Q: A tryptophan sits on a helix of our target, a cyclin-like protein from Cantharellus anzutake, near a loop rich in proline and acidic residues.

The target sequence is: MPANYPVRNLPSSLMPQDCHNIRLLRLVSLPVTYEMISYIAWISESIVCDGDYSLPTPEPPGSPEIPDLEDFITHVCTRSNVYTATLLCVVIYLNRLRARMPTLASAAPGTPHRLFIASLIVAAKYLNDCAPKNIHWMFCANNLFDLREINLMEKQMLFLLDFKLSFTEREALMDWAPLL

The starting nanobody is: QVQLVESGGGVVQPGRSLRLSCAASGSIRGIRRTGWYRQAPGKQRELVASIDFPGINKNYADSVKGRFTISRDNSKNTMYLQMNSLKPEDTAVYYCYAVKARLTRYNTRLVTEYWGQGTQVTVSS

Predicted structure:
């Protein structure tokens, strides 16, 4: 059988039936799971923080205006009704960034949230001809970012990915391994 | 908040194997690292093994490398320590621990530690 990769050009309704790796097909067929959300949160945190846990630092007085990352991801996925394949594509994009850009440790507040929403927008538009417009994504993100900011974040994400949005079965096997 | 229940301890002869389990329950959202410490009588508690949430990054104490294997089962919220080639020096109370972490808006980690009650492992000569 020729090697066909089920995630290369995934319309929301199609998976190659002759894919050699049944585990990838099963994963893409699941509904969005907490494990997927938690893994994406872990990747996003790893881009802005080193892997070691330091002593707790008290947050300054005042309101924390940025939601918890796992809660944010859950909220966006719920409001957008994101397909599992789209969310799994986000894993690949964020892992590429994590491998290339370990120097984001001094990033602005909310950078993990920005990386998630930007990668999700890029993934959705790559995989779906009928992907939502950016004002829809602003609403799904509970207006944490205004439309100008969302437009800029999408452009920045494309640039960070070198406009390379496709991926191989090998990449999927490697990057989705914690979920298989 | 987070409850950790160890199982699998006991008395074994040198060279044999044991498998410890640690089941997490309660408000488990945000757990980022889990692992095992042990404490022999009259000694300080020491790290044995740890594993991050995705299961990618594992750490082992030098004294157990090659003999012990840490793993986790995502579907059961359970972590395991496979202890092979046990030696009398491995005799200790083994404690499961978990670290909950969340990212502050300044990209620093706010960390809370949780500990199990411990399980006795005795390797008799």
């Amino acid at each position: 059988m020729p090697a066909n990769y089920p995630v290369r050009n995934l319309p929301s309704s199609l998976m190659p039936q002759d894919c050699h790796n049944i585990r990838l097909l099963r994963l893409v067929s699941l509904p969005v799971t907490y494990e997927m959300i938690s893994y994406i949160a872990w990747i996003s945190e790893s881009i802005v923080c080193d892997g070691d846990y330091s002593l707790p630092t008290p947050e300054p007085p005042g309101s924390p205006e940025i939601p918890d990352l796992e809660d944010f991801i859950t909220h966006v996925c719920t409001r957008s009704n994101v397909y599992t394949a789209t969310l799994l594509c986000v894993v690949i994009y964020l892992n590429r960034l994590r491998a290339r850009m370990p120097t984001l440790a001094s990033a602005a507040p909310g950078t993990p949230h920005r990386l998630f929403i930007a990668s999700l927008i890029v993934a959705a538009k790559y995989l779906n001809d009928c992907a939502p417009k950016n004002i829809h994504w602003m609403f799904c993100a509970n207006n944490l970012f205004d439309l100008r900011e969302i437009n800029l974040m999408e452009k920045q994400m494309l640039f960070l990915l070198d406009f390379k949005l496709s991926f191989t079965e090998r990449e999927a096997l490697m990057d989705w391994a914690p979920l298989l | 908040q987070v409850q950790l229940v160890e199982s699998g301890g006991g008395v074994v002869q040198p060279g044999r194997s044991l498998r410890l389990s640690c089941a997490a329950s309660g408000s488990i959202r945000g757990i980022r690292r889990t692992g095992w410490y042990r404490q022999a009588p009259g000694k300080q508690r020491e790290l044995v093994a740890s594993i991050d949430f995705p299961g990618i990054n594992k750490n082992y104490a030098d004294s157990v490398k090659g003999r012990f294997t840490i793993s986790r089962d995502n579907s059961k919220n359970t972590m395991y320590l496979q202890m092979n080639s046990l030696k009398p020096e491995d005799t200790a109370v083994y404690y499961c621990y978990a670290v909950k972490a969340r990212l502050t808006r300044y990209n620093t980690r706010l960390v809370t530690e949780y500990w199990g009650q411990g399980t006795q492992v005795t390797v008799s000569s």

What do the outcomes rest on?

A: Structures and binding outcomes alike are computed, not measured. Numbering runs sequentially along each chain, without an antibody scheme.

Q: I need a binder at least as good as the start. Does R32->P, in CDR1, clear that bar?

A: No, it is predicted to fall far short. The binder's R32 forms salt bridges with the target's E45 and E70, while the proline variant has no reliable docked structure. Proline removes the charge and constrains the backbone, and either could matter.

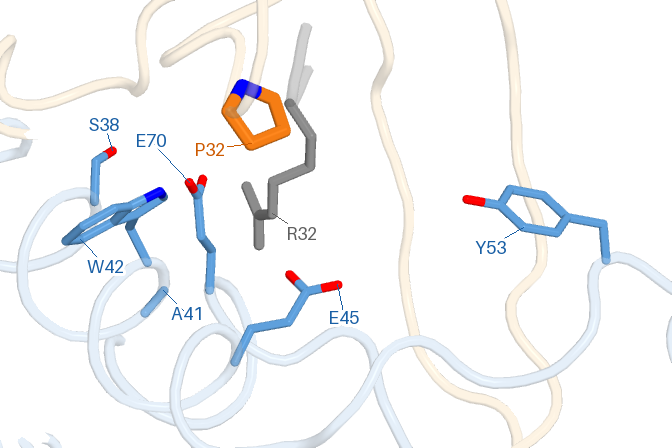
R32->P near the target's E45 and E70, with the old side chain gray, the new one orange and target residues blue. Dashes in these pictures mark polar contacts in a single prediction; only those that persist from model to model count as bonds in the text.

Q: R32->V would impair recognition of the target. True?

A: True, and severely, in the prediction. No convincing complex emerges. Valine leaves the backbone freer than proline does, so losing arginine's reach and charge is the likelier shared cause.

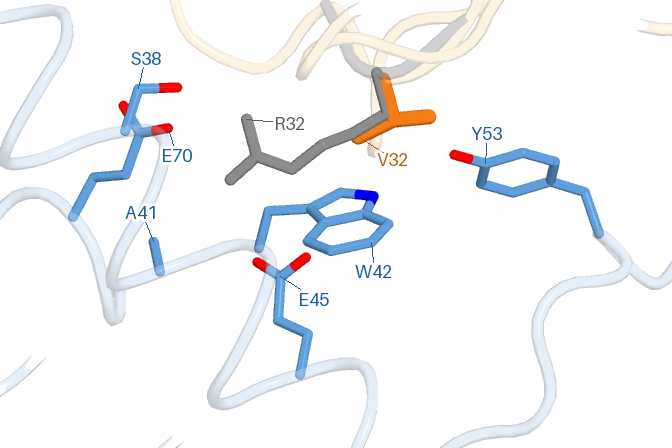
R32->V, laid onto the earlier design's pose, near the target's E45 and E70.

Q: Is G30->R in CDR1, with L110->V in CDR3, better, worse or the same?

A: Better, as modelled, and both mutations carry forward. G30's backbone hydrogen bond to the target's Y34 gives way to arginine salt bridges with the acidic D68 and D71. Binder position 110 goes from packing against the target's P56 to grazing T57, P58 and E59. The new charge pairs are a plausible cause, but this round cannot separate the mutations.

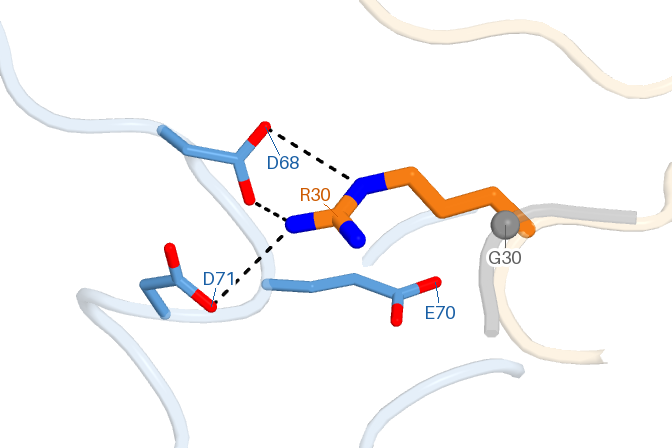
G30->R beside the target's D68, E70 and D71.

Q: Does R29->L in CDR1, with F53->L in CDR2, weaken or strengthen binding?

A: It sharply weakens predicted binding. The binder's R29 lies against the target's Y34 and pairs with E70, while its F53 rests on S38 and Y39. With both leucines, the docking is uncertain. The lost charge, the lost ring or both could be responsible.

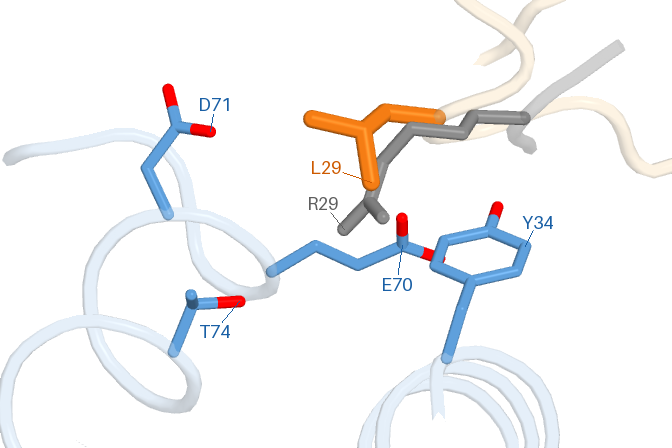
R29->L near the target's Y34 and E70.

Q: Does R105->Y, in CDR3, at least match the best design so far?

A: Yes, it is predicted to surpass it, and the tyrosine stays. Arginine packs against the target's P60, whereas tyrosine reaches P64, I66 and P109. An aromatic ring probably suits this nonpolar patch. The binder's Y106 also gains contact with P64, although its R30 loses the bridge to D71.

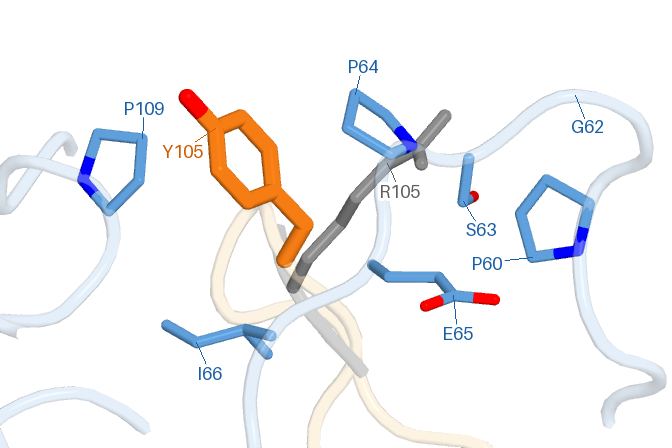
R105->Y among the target's P60, P64, I66 and P109.

Q: R32->N would impair recognition. True?

A: True, recognition is predicted to suffer. By now the binder's R32 lies against the target's W42 and Y53 as well as bridging to E45 and E70. Asparagine keeps only the Y53 contact, suggesting that a short, neutral polar group cannot do arginine's job.

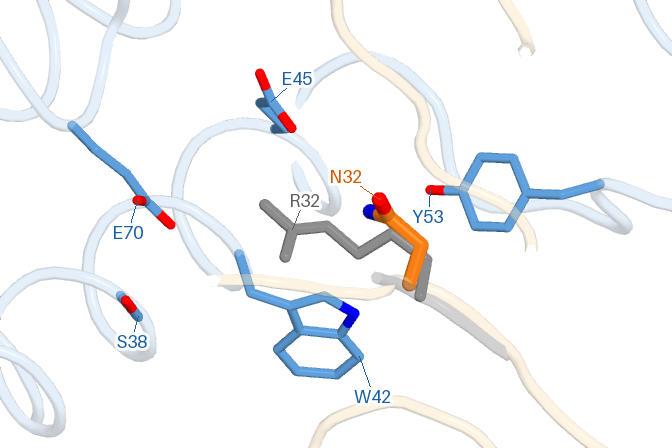
R32->N near the target's W42, E45, Y53 and E70.

Q: Is L103->G, in CDR3, better, worse or the same?

A: Far worse, by prediction. The leucine sits against the target's E45 and C49, and with glycine the binder finds no dependable placement. Removing the side chain probably leaves a gap and loosens the loop.

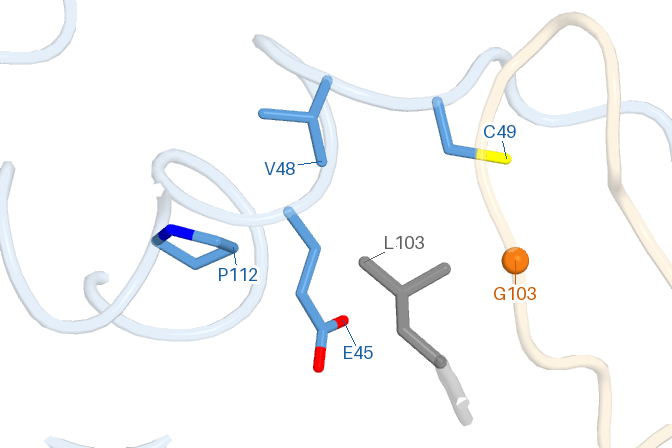
L103->G, laid onto the earlier design's pose, near the target's E45 and C49.

Q: Does I56->V in CDR2, with V111->I in CDR3, weaken or strengthen binding?

A: Neither; predicted binding is about steady, and the pair is not kept. Either residue at binder position 56 only brushes the target's P178. At 111, isoleucine retains the packing with the target's L55 and P56 and the backbone hydrogen bond to T57, while side-chain contact shifts from T57 to Y53. These conservative swaps seem to preserve the fit.

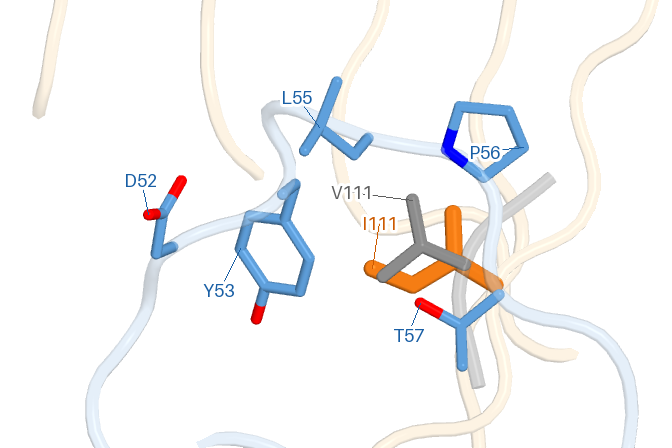
V111->I beside the target's Y53, L55, P56 and T57.

Q: Does R32->I hold up against the best design so far?

A: No, it falls short in the prediction. Isoleucine touches the target's Y53 but gives up W42 and both salt bridges, and the binder's V111 loses its backbone bond to T57. Nonpolar bulk apparently cannot replace a long, positive side chain here.

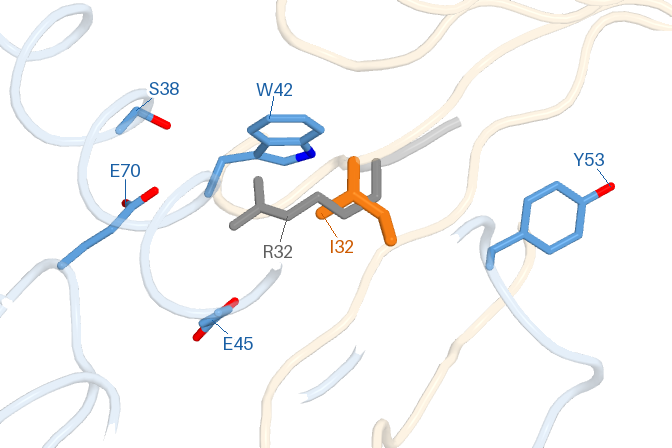
R32->I near the target's W42, E45, Y53 and E70.

Q: P54->A, in CDR2, would impair recognition. True?

A: True, modelled recognition declines. The binder's proline nestles against the target's Y39, W42 and P178, while alanine reaches only W42. The ring likely fills this aromatic corner better and may also steady CDR2.

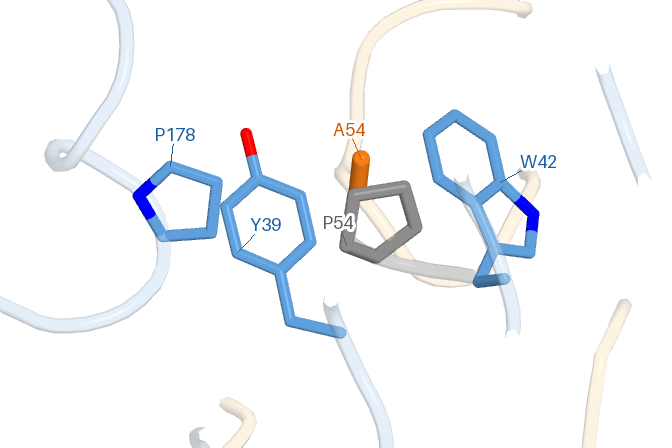
P54->A beside the target's Y39, W42 and P178.

Q: Is R102->K, in CDR3, better, worse or the same?

A: About the same, as computed, so arginine stays. It forms a salt bridge with the target's E59, whereas lysine makes no lasting contact. That bridge appears to contribute little.

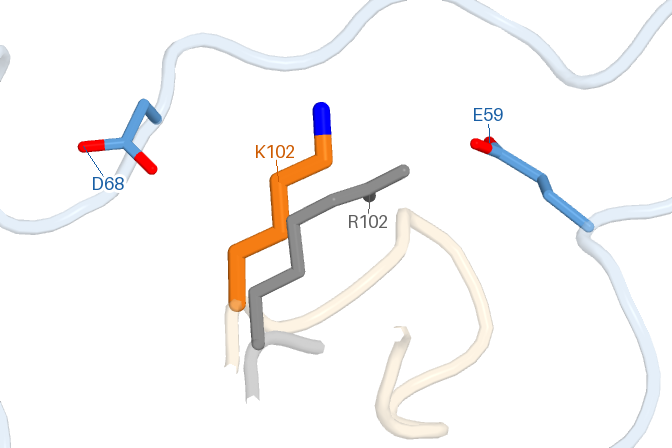
R102->K near the target's E59 and D68.

Q: Does L103->V weaken or strengthen binding?

A: It strengthens predicted binding and carries forward. Valine keeps leucine's contacts with the target's E45 and C49, adds V48, and makes a backbone hydrogen bond to E45. The binder's Y105 gains a backbone bond to the target's G110, though R32 loses its bridge to E45. A compact side chain may let the loop settle closer while still filling the space glycine would leave empty.

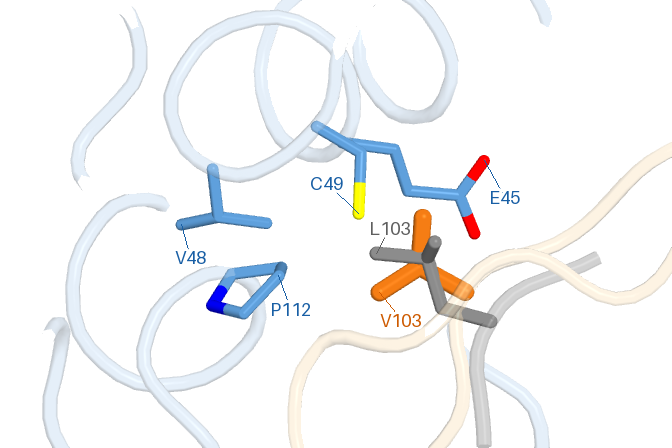
L103->V beside the target's E45, V48 and C49.

Q: Is Y105->E at least as good as the best design so far?

A: No, it is predicted to be much worse. The binder's tyrosine covers the target's P64, I66 and P109 and bonds to G110 through its backbone. The glutamate variant has no trustworthy docking. Negative charge probably suits neither this nonpolar patch nor the acidic surface nearby.

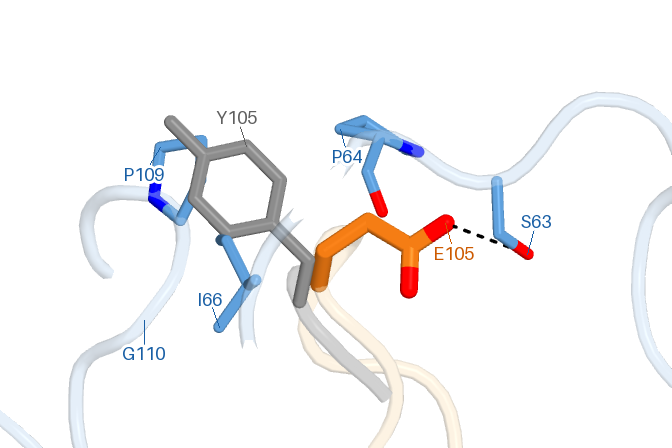
Y105->E near the target's P64, I66, P109 and G110.

Q: R29->K would impair recognition. True?

A: Not true; predicted recognition stays roughly level, and arginine is retained. At this stage the binder's R29 simply leans on the target's Y34. Lysine, also long and positive, does likewise.

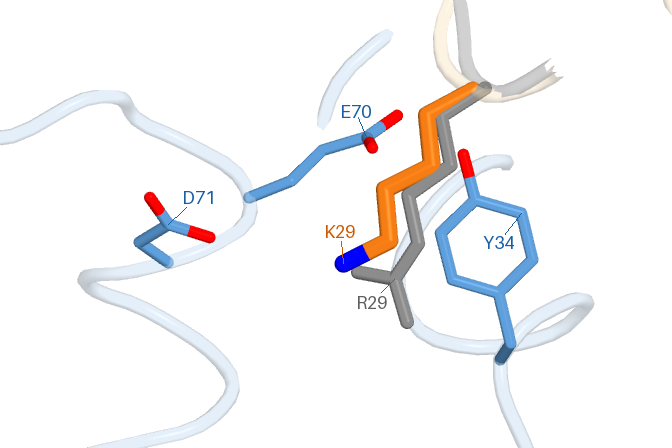
R29->K beside the target's Y34.

Q: Is T108->I, in CDR3, better, worse or the same?

A: Much the same in the model, so it is not adopted. The binder's threonine skims the target's C49 and P60, and isoleucine packs against P60. The firmer contact brings no clear gain, perhaps because this position is peripheral.

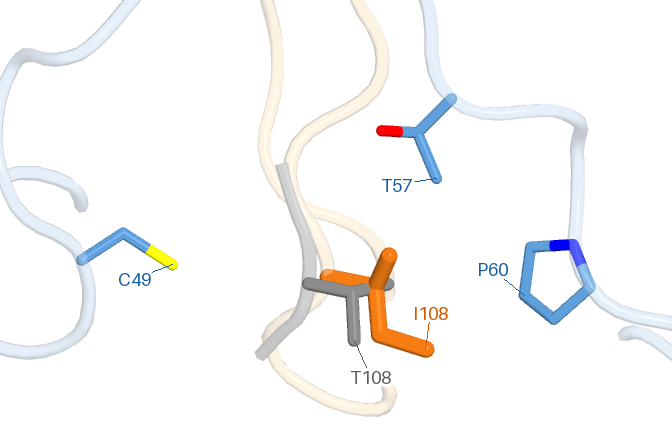
T108->I near the target's C49 and P60.

Q: Does N107->L, in CDR3, weaken or strengthen binding?

A: It is expected to weaken binding greatly. The binder's asparagine touches the target's V48 and hydrogen-bonds to the backbone of A107 and A108. Leucine yields no credible complex. It is similar in size but lacks the amide, so those bonds probably matter.

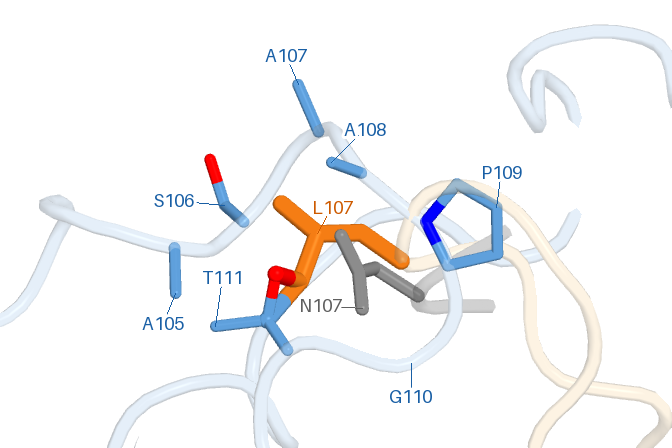
N107->L near the target's A107 and A108.

Q: Does R30->F, with T104->D in CDR3, match or beat the best design so far?

A: No, the prediction puts it far behind. The binder's R30 now bridges to the target's E45 and D68 and lies against E70, while its T104 hardly meets P60. The variant cannot be placed with confidence. Removing a positive charge and adding a negative one may both be unfavorable on this acidic surface, but neither mutation is tested alone.

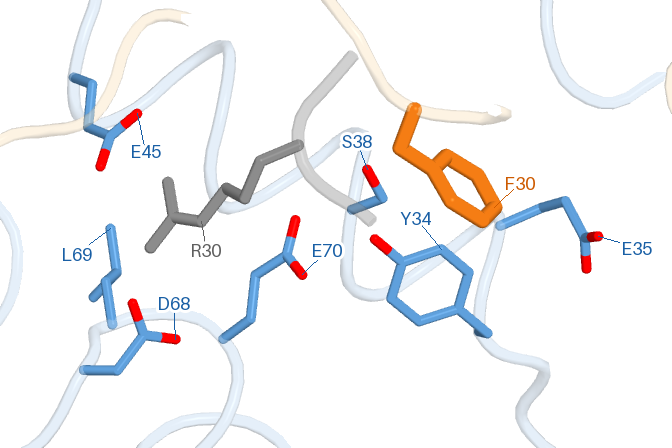
R30->F, laid onto the earlier design's pose, near the target's E45, D68 and E70.

Q: Which design is best overall?

A: The one combining G30->R, L103->V, R105->Y and L110->V. It has a confidently modelled interface and is predicted to bind far better than the start.

Its sequence is: QVQLVESGGGVVQPGRSLRLSCAASGSIRRIRRTGWYRQAPGKQRELVASIDFPGINKNYADSVKGRFTISRDNSKNTMYLQMNSLKPEDTAVYYCYAVKARVTYYNTRVVTEYWGQGTQVTVSS

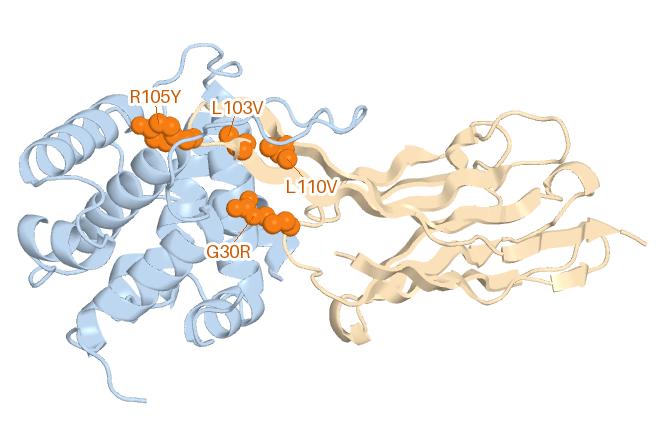
The final complex, with the target pale blue, the binder pale orange and side chains that differ from the start as orange spheres.

Q: What does this target want from a binder?

A: The predictions favor positive charge in CDR1, facing the target's E45, D68 and E70. Arginine at binder position 32 beats every replacement tried, and R30 also pairs with this patch, though its evidence comes only from double mutations. In CDR2, they favor P54 against the target's Y39, W42 and P178.

In CDR3, they favor compact valine at 103 against the target's V48 and C49, an aromatic ring at 105 over P64, I66 and P109, and asparagine at 107 to bond with the target's backbone. The swaps tried at binder positions 102 and 108, and lysine at 29, make little predicted difference.

The changes to avoid are a short, neutral residue at 32, alanine at 54, glycine at 103, glutamate at 105 and leucine at 107.